Designing a minibinder for a Metarhizium rileyi proteasome chaperone protein

The target is the 20S proteasome chaperone domain-containing protein from Metarhizium rileyi.

Target sequence: MATGNEALNFSIPLPHSLNTRIYIRLNTQAKAIVLSLTTSTQDELAALKPMGSFVYALPNRFDDKQPLSTTLFSVESSVEFTTRLAKLLARRVKLPVYVTNSMSFADAGMGGTVEEEMMALRNIVEVAVAKLKAAGAGALAVNGESSNI

Starting binder: SIRESLDVEAVDEDGRIKVYVDVRIAPEDPSEREKALRAAERIKRTLERGARRAVRRMRRQGIPADLYFVIRKPGGGRWIFRFSTDEPVDVYR

A model of the two together, with the target as the first chain:
Amino acid sequence: MATGNEALNFSIPLPHSLNTRIYIRLNTQAKAIVLSLTTSTQDELAALKPMGSFVYALPNRFDDKQPLSTTLFSVESSVEFTTRLAKLLARRVKLPVYVTNSMSFADAGMGGTVEEEMMALRNIVEVAVAKLKAAGAGALAVNGESSNI
Amino acid sequence: SIRESLDVEAVDEDGRIKVYVDVRIAPEDPSEREKALRAAERIKRTLERGARRAVRRMRRQGIPADLYFVIRKPGGGRWIFRFSTDEPVDVYR
């Protein structure tokens, strides 16, 4: 059920982590996407998290395969991941995208292999696109699905 | 040992994208207040530069937008600044 422009809060597992999840806030108002990500365990969810990288990405109307990005704030450990995420999402939804990312891949002691980072990137993009389709945002069409239960 | 948070919201008001950025910076220990203030000043300058580039790009793409920043300083008080696609972009030094 699409609810329009209200923020969605949800979580997905951090790859290969027992207790740490990626907590996601997804907002689509003003025909722009705001995505905020952090990692946490349930016990630490109320704790204040460090500020992460803040990246703006925009669909490129002259070449839709090469989104544009601008870094507003850079944290060395996360700026490349954040930029890649913002650009992929902007390409998929054809809207301006703002991403703030304070995730840590070492937060629960599971390490942060390249494979784990790429898996997280794919998972985040797919769940965000699915949520945006359900909300009718951007170039993504939402096919009505009746909720039977 | 400095706690920082950044929250972003975007709304459509009168055909314009309005982006509100709320930043809070606090030391974990009172003895680090001066360090936290220096970090807050660095964050402000970085965000100002990034915001100017973002607004310039939005203007070139024909997207009317405003970016509003509130930076809540250690010890109280705040900086408030705004960047708009309708205004000339100045380089502050």

Every structure and binding outcome here comes from computer prediction, and none has been measured.

1. We begin with Leu6Val, in the binder's first strand, and predicted affinity falls. Leucine lies against Met51, Phe54 and Thr100 of the target. Valine keeps Met51 and Thr100 but no longer reaches Phe54, so the shorter side chain probably fills this largely hydrophobic patch less well. The starting design remains the parent, our best design so far.

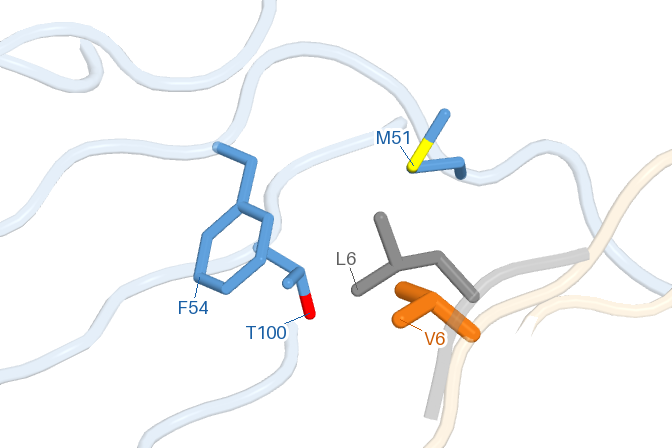
Leu6Val, with the old side chain in gray, the new one in orange, and target residues Met51, Phe54 and Thr100 in blue. Only one of the repeated predictions is pictured each time, with dashes for its possible hydrogen bonds; some don't hold up in repeat predictions, and the text doesn't count them.

2. Thr46Arg, in the binder's first helix, is predicted to boost binding. Like threonine, arginine rests against the target's Phe73, but it also hydrogen-bonds to the backbone of Ser74. A long side chain with a hydrogen-donating tip can do both jobs, which may explain the gain. Elsewhere, binder Asp12 gains a salt bridge to target Lys31, while binder Val11 and Leu47 lose contacts. This variant becomes the parent.

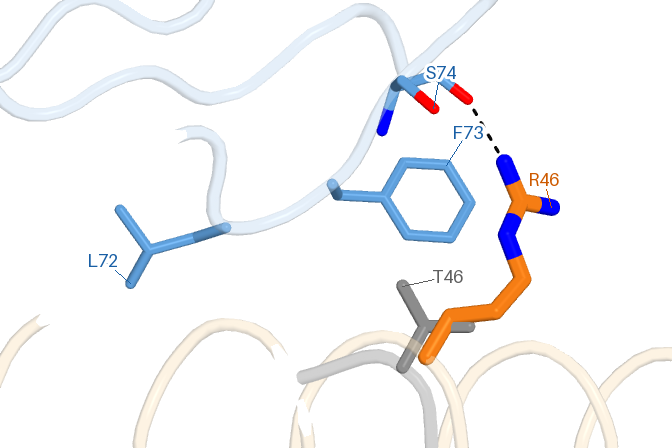
Thr46Arg beside target Leu72, Phe73 and Ser74.

3. Next come Glu9Arg in the first strand and Arg53Gln in the helix, and predicted affinity falls sharply. Binder Glu9 loses its salt bridge to target Arg25 and its hydrogen bond to Asn27; the incoming arginine only grazes Val34 and puts like charges near each other. Gln53 fails to keep arginine's hydrogen bond to the target's Thr71 backbone, and the binder's Asp12 salt bridge also goes. Either mutation could be responsible, and we keep neither.

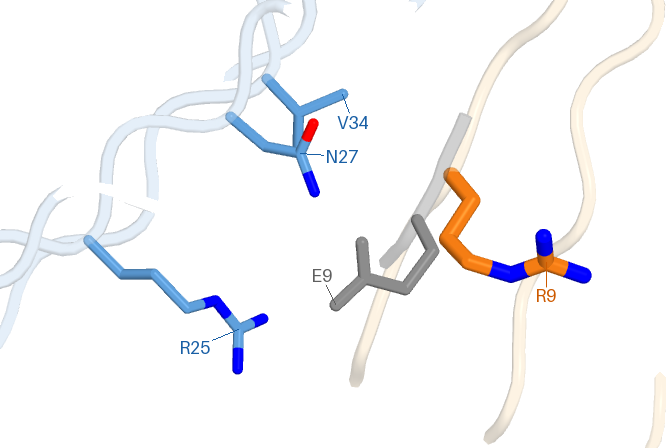
Glu9Arg with target Arg25, Asn27 and Val34.

4. With Leu67Phe, in the binder's third strand, the predicted effect is negative. Leucine only brushes target Leu72, whereas phenylalanine presses against both Leu72 and Tyr98. The added contact does not explain the result, though the bulkier ring may crowd its neighbors. The parent stands.

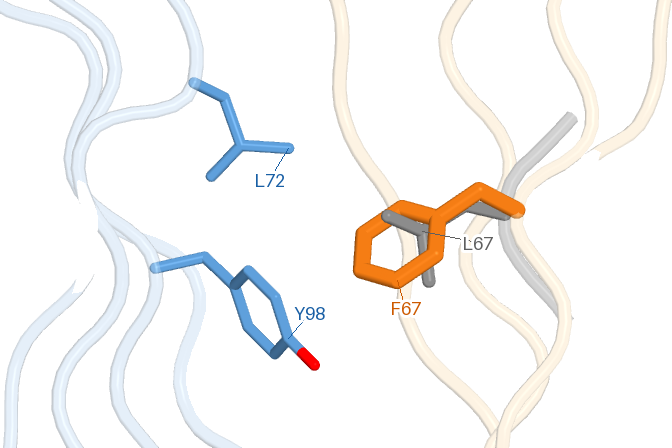
Leu67Phe near target Leu72 and Tyr98.

5. The variant carrying Met58Asp, in the helix, is predicted to bind more tightly. Methionine simply leans on the target's Tyr56, while aspartate keeps that contact and adds a hydrogen bond, plausibly because a carboxylate is a good partner for a tyrosine hydroxyl. Nearby, binder Gln61 gains a hydrogen bond to the backbone of target Arg61 and a contact with Leu68, although binder Ile43 leaves target Met51. We carry Asp58 forward.

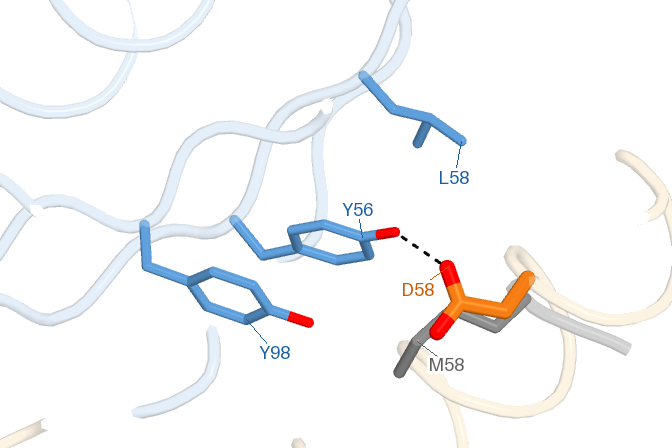
Met58Asp with target Tyr56, Leu58 and Tyr98.

6. At the end of that helix, Gln61Arg is predicted to diminish binding. The binder's glutamine touches target Leu58, Phe62 and Leu68 and hydrogen-bonds with target Asn60 and Arg61. Its replacement trades all of this for a hydrogen bond to the Pro59 backbone. A long, positively charged side chain seems a poor fit here, so glutamine stays.

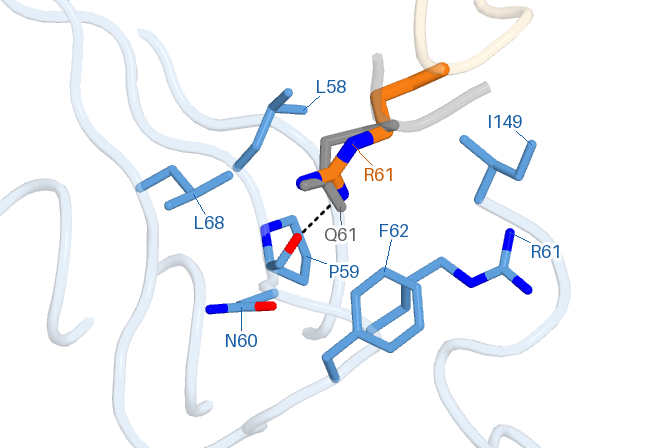
Gln61Arg beside the target stretch from Leu58 to Phe62, along with Leu68.

7. Back in the first strand, Asp12Glu leaves predicted affinity essentially unchanged. Both acids sit against Ala30 and Lys31 in a target loop. The charge is the same and the extra length appears to be tolerated, so the parent keeps its aspartate.

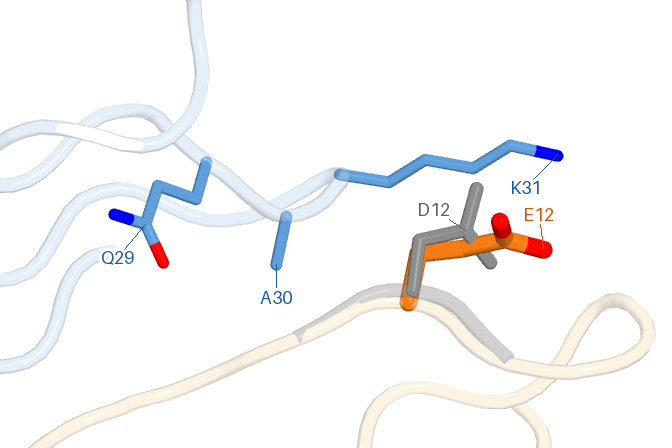
Asp12Glu at target Gln29, Ala30 and Lys31.

8. For Glu4Leu, near the start of the same strand, the predicted effect is negative. Glutamate lies along the target's Met51, and leucine holds that contact while also reaching Phe73. The contacts alone give no reason for the loss; perhaps this position favors a polar side chain. We stay with the parent.

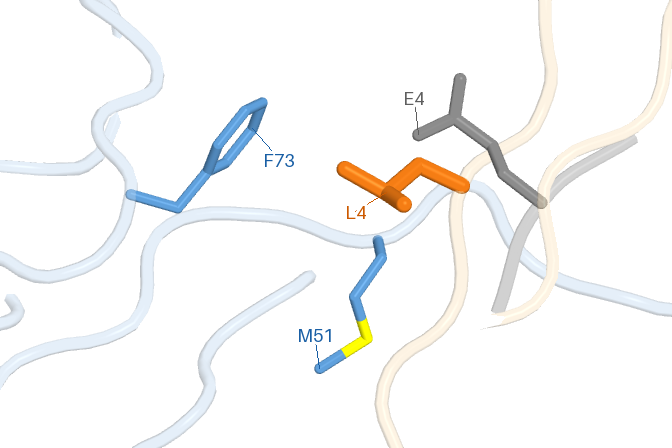
Glu4Leu next to target Met51 and Phe73.

9. We return to the helix end with Gln61Val, and predicted affinity falls. In place of glutamine's close contacts and hydrogen bonds, valine only skims target Leu58 and Leu68. Its branched, nonpolar side chain is also less comfortable in a helix, which may contribute. As with arginine here, binder Ile43 regains target Met51, but the variant is set aside.

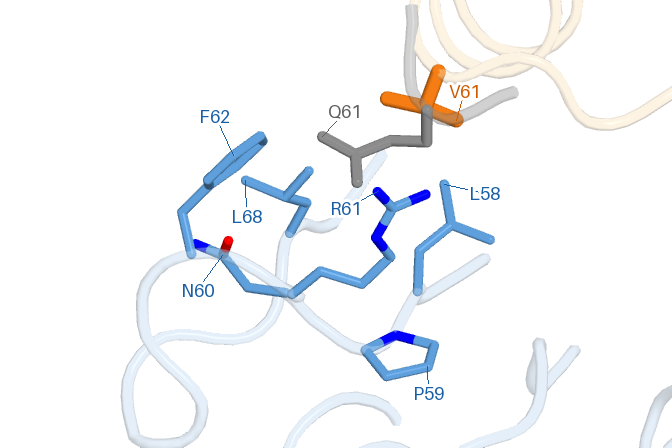
Gln61Val with target Leu58 through Phe62, and Leu68.

10. Together, Asp12Ala in the first strand and Ile43Arg in the helix are predicted to diminish binding. Alanine keeps the target's Ala30 but loses Lys31. Arginine still meets target Phe73, as isoleucine does, while bringing a charge to a hydrophobic surface. Both changes are plausible costs, and this variant cannot separate them. The parent is unchanged.

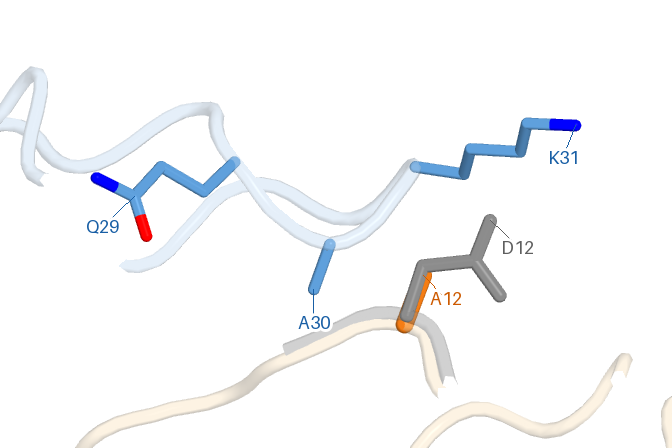
Asp12Ala beside target Gln29, Ala30 and Lys31.

11. With Leu47Gln in the helix, the binder is predicted to bind more weakly. Leucine nestles against target Phe73, whereas glutamine makes only glancing contact with Phe54 and Leu72. Binder Arg53 also loses its hydrogen bond to the target's Thr71 backbone. A polar amide probably suits these oily surroundings poorly, and leucine stays.

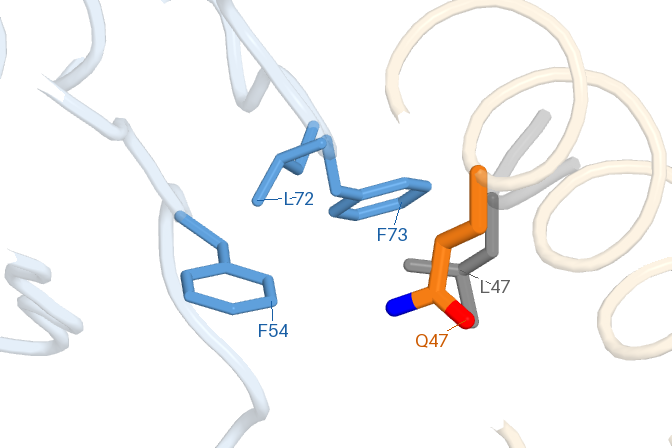
Leu47Gln among target Phe54, Leu72 and Phe73.

12. Val19Asn, in the binder's second strand, has a strongly negative predicted effect. Valine sits against the ring of target Tyr98; asparagine loses that contact and merely brushes Ala30. Neighboring binder Ile17 also comes away from target Ala32. Valine favors strands and hydrophobic packing much more than asparagine does, so both the fold and the interface may suffer. We keep the parent.

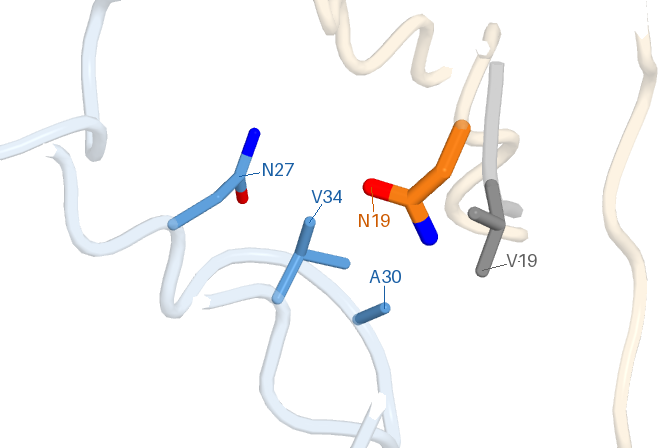
Val19Asn, with the old binder overlaid on the new pose, near target Asn27, Ala30 and Val34.

13. Now Ile43Leu, in the helix: predicted affinity falls. Leucine preserves isoleucine's contact with target Phe73 and adds Met51, so the contacts do not account for the decline. The two side chains are the same size, which hints that isoleucine's branching matters. Ile43 is retained.

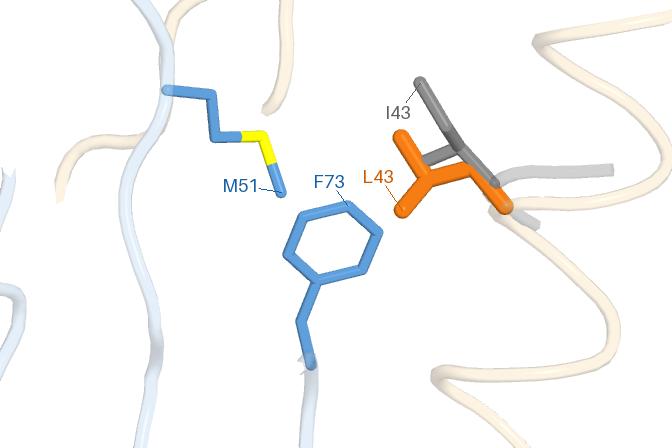
Ile43Leu against target Met51 and Phe73.

14. Pairing Ser5Thr in the first strand with Gln61Asn at the helix end has a positive predicted effect. Serine hardly meets target Leu48 and Met51, but threonine settles against Lys49. That lysine also gains a backbone hydrogen bond with binder Leu6 and a salt bridge with binder Asp7, while binder Arg3 leaves target Leu48 and Leu6 leaves Phe54. Asn61 keeps only target Leu58, so glutamine's hydrogen bonds are evidently not indispensable. The new grip on Lys49 may explain the gain, but neither mutation is tested alone. Both enter the parent.

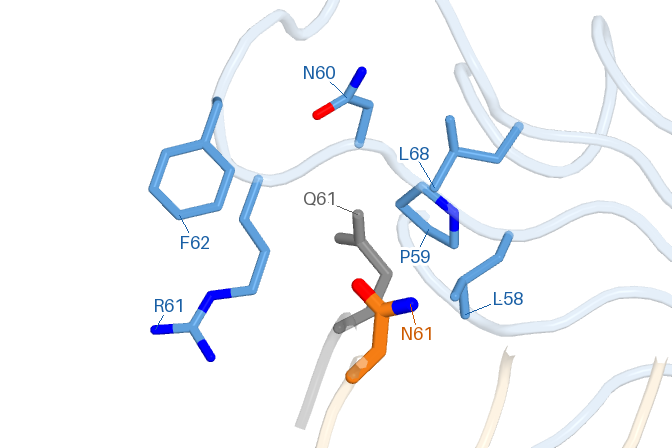
Gln61Asn alongside target Leu58 through Phe62, and Leu68.

15. Phe69Ser, in the binder's third strand, is predicted to diminish binding greatly. Phenylalanine has only a marginal contact with target Leu72, and serine has no lasting one. Yet farther away, binder Leu6 and Asp7 lose their bonds to target Lys49. The ring may support the binder's core and so hold the binding face in shape. It stays in the parent.

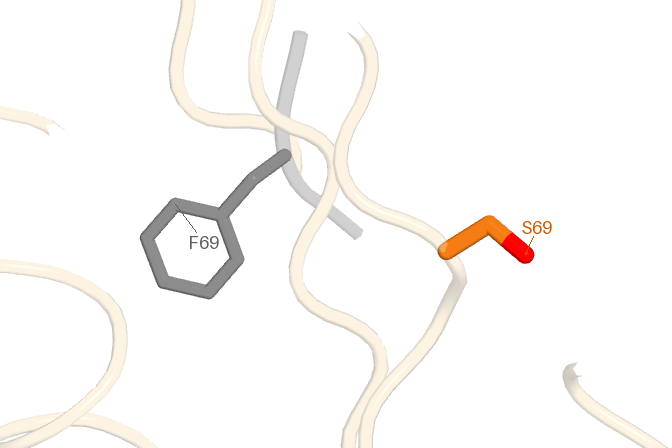
Phe69Ser, with the old binder overlaid on the new pose and no target residue close enough to draw.

16. When we combine Glu9Ala in the first strand with Ile63Ala in the loop after the helix, predicted affinity falls steeply. Ala9 cannot form the salt bridge to target Arg25 and only grazes Asn27 and Val34. Ala63 still touches target Leu58. Binder residues 5 to 7 also lose contacts with target Lys49, as Arg3 and Leu6 return to their earlier partners. The lost charge pair is a likely contributor, although this variant alone cannot show it. Neither mutation is kept.

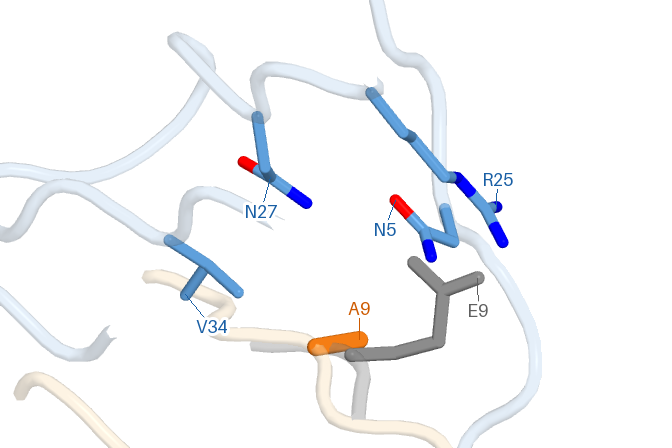
Glu9Ala with target Arg25, Asn27 and Val34.

17. The first-strand variant Ala10Val is predicted to bind much more weakly. Alanine lightly touches target Asn27, Ala30 and Val34, and valine makes firmer contact with Val34. However, binder residues 5 to 7 again lose contacts with target Lys49, while Leu6 regains Phe54. The extra bulk may push the strand out of position, and we keep alanine.

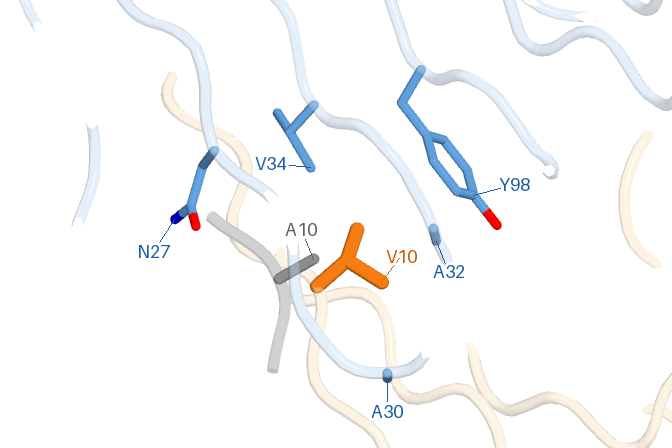
Ala10Val near target Asn27, Ala30, Ala32, Val34 and Tyr98.

18. On its own, the loop mutation Ile63Ala is predicted to diminish binding. Both side chains touch target Leu58, but alanine presumably covers less of it, and binder Ala54 shifts from target Leu72 to Tyr56 and Thr70. The loss is smaller than in variant 16, suggesting that removing Glu9 adds a cost of its own there. The parent stands.

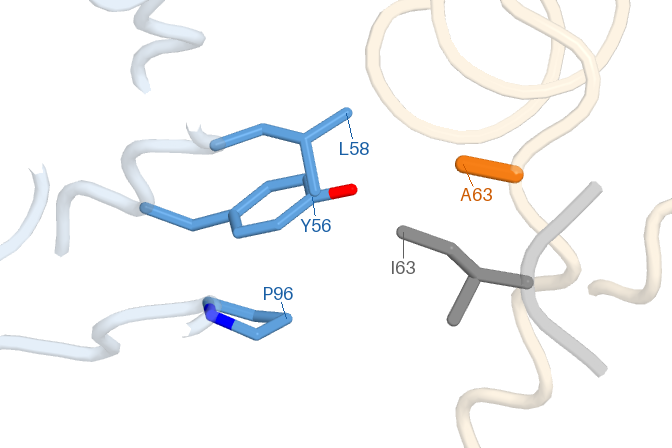
Ile63Ala with target Tyr56, Leu58 and Pro96.

The best design overall is variant 14, which carries Ser5Thr, Thr46Arg, Met58Asp and Gln61Asn. It is predicted to bind far more tightly than the starting design, and its interface is modelled with confidence.

Final binder: SIRETLDVEAVDEDGRIKVYVDVRIAPEDPSEREKALRAAERIKRRLERGARRAVRRDRRNGIPADLYFVIRKPGGGRWIFRFSTDEPVDVYR

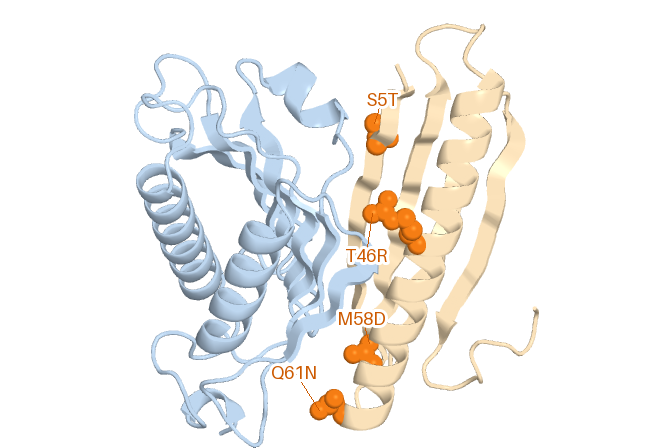
The final complex, with the target in pale blue, the binder in pale orange and the changed side chains as orange spheres.

So what does this target want? The predictions favor a hydrophobic center: binder Leu6, Val8, Val19, Val21, Ile43 and Leu47 covering the target's Val34, Met51, Phe54, Phe73 and Tyr98, with Ile63 on target Leu58.

Around that center, they favor well-matched polar partners. The binder's first strand makes backbone hydrogen bonds to target Lys49 and Met51, and offers acids at positions 7 and 9 to target Lys49 and Arg25. Position 12 accepts either acid. From the helix, Arg46, Arg53 and Arg57 reach the target backbone at Ser74, Thr71 and Ser69, and Asp58 hydrogen-bonds to target Tyr56. An amide at binder position 61 fares better than arginine or valine, with asparagine supported only alongside Thr5.

The predictions disfavor polar replacements for binder Val19, Leu47 or Phe69, shortening Leu6 or Ile63, and enlarging Ala10 or Leu67. They also caution against chasing hydrophobic contact for its own sake: leucine at binder position 4 or 43 touches more of the target, yet predicted affinity falls.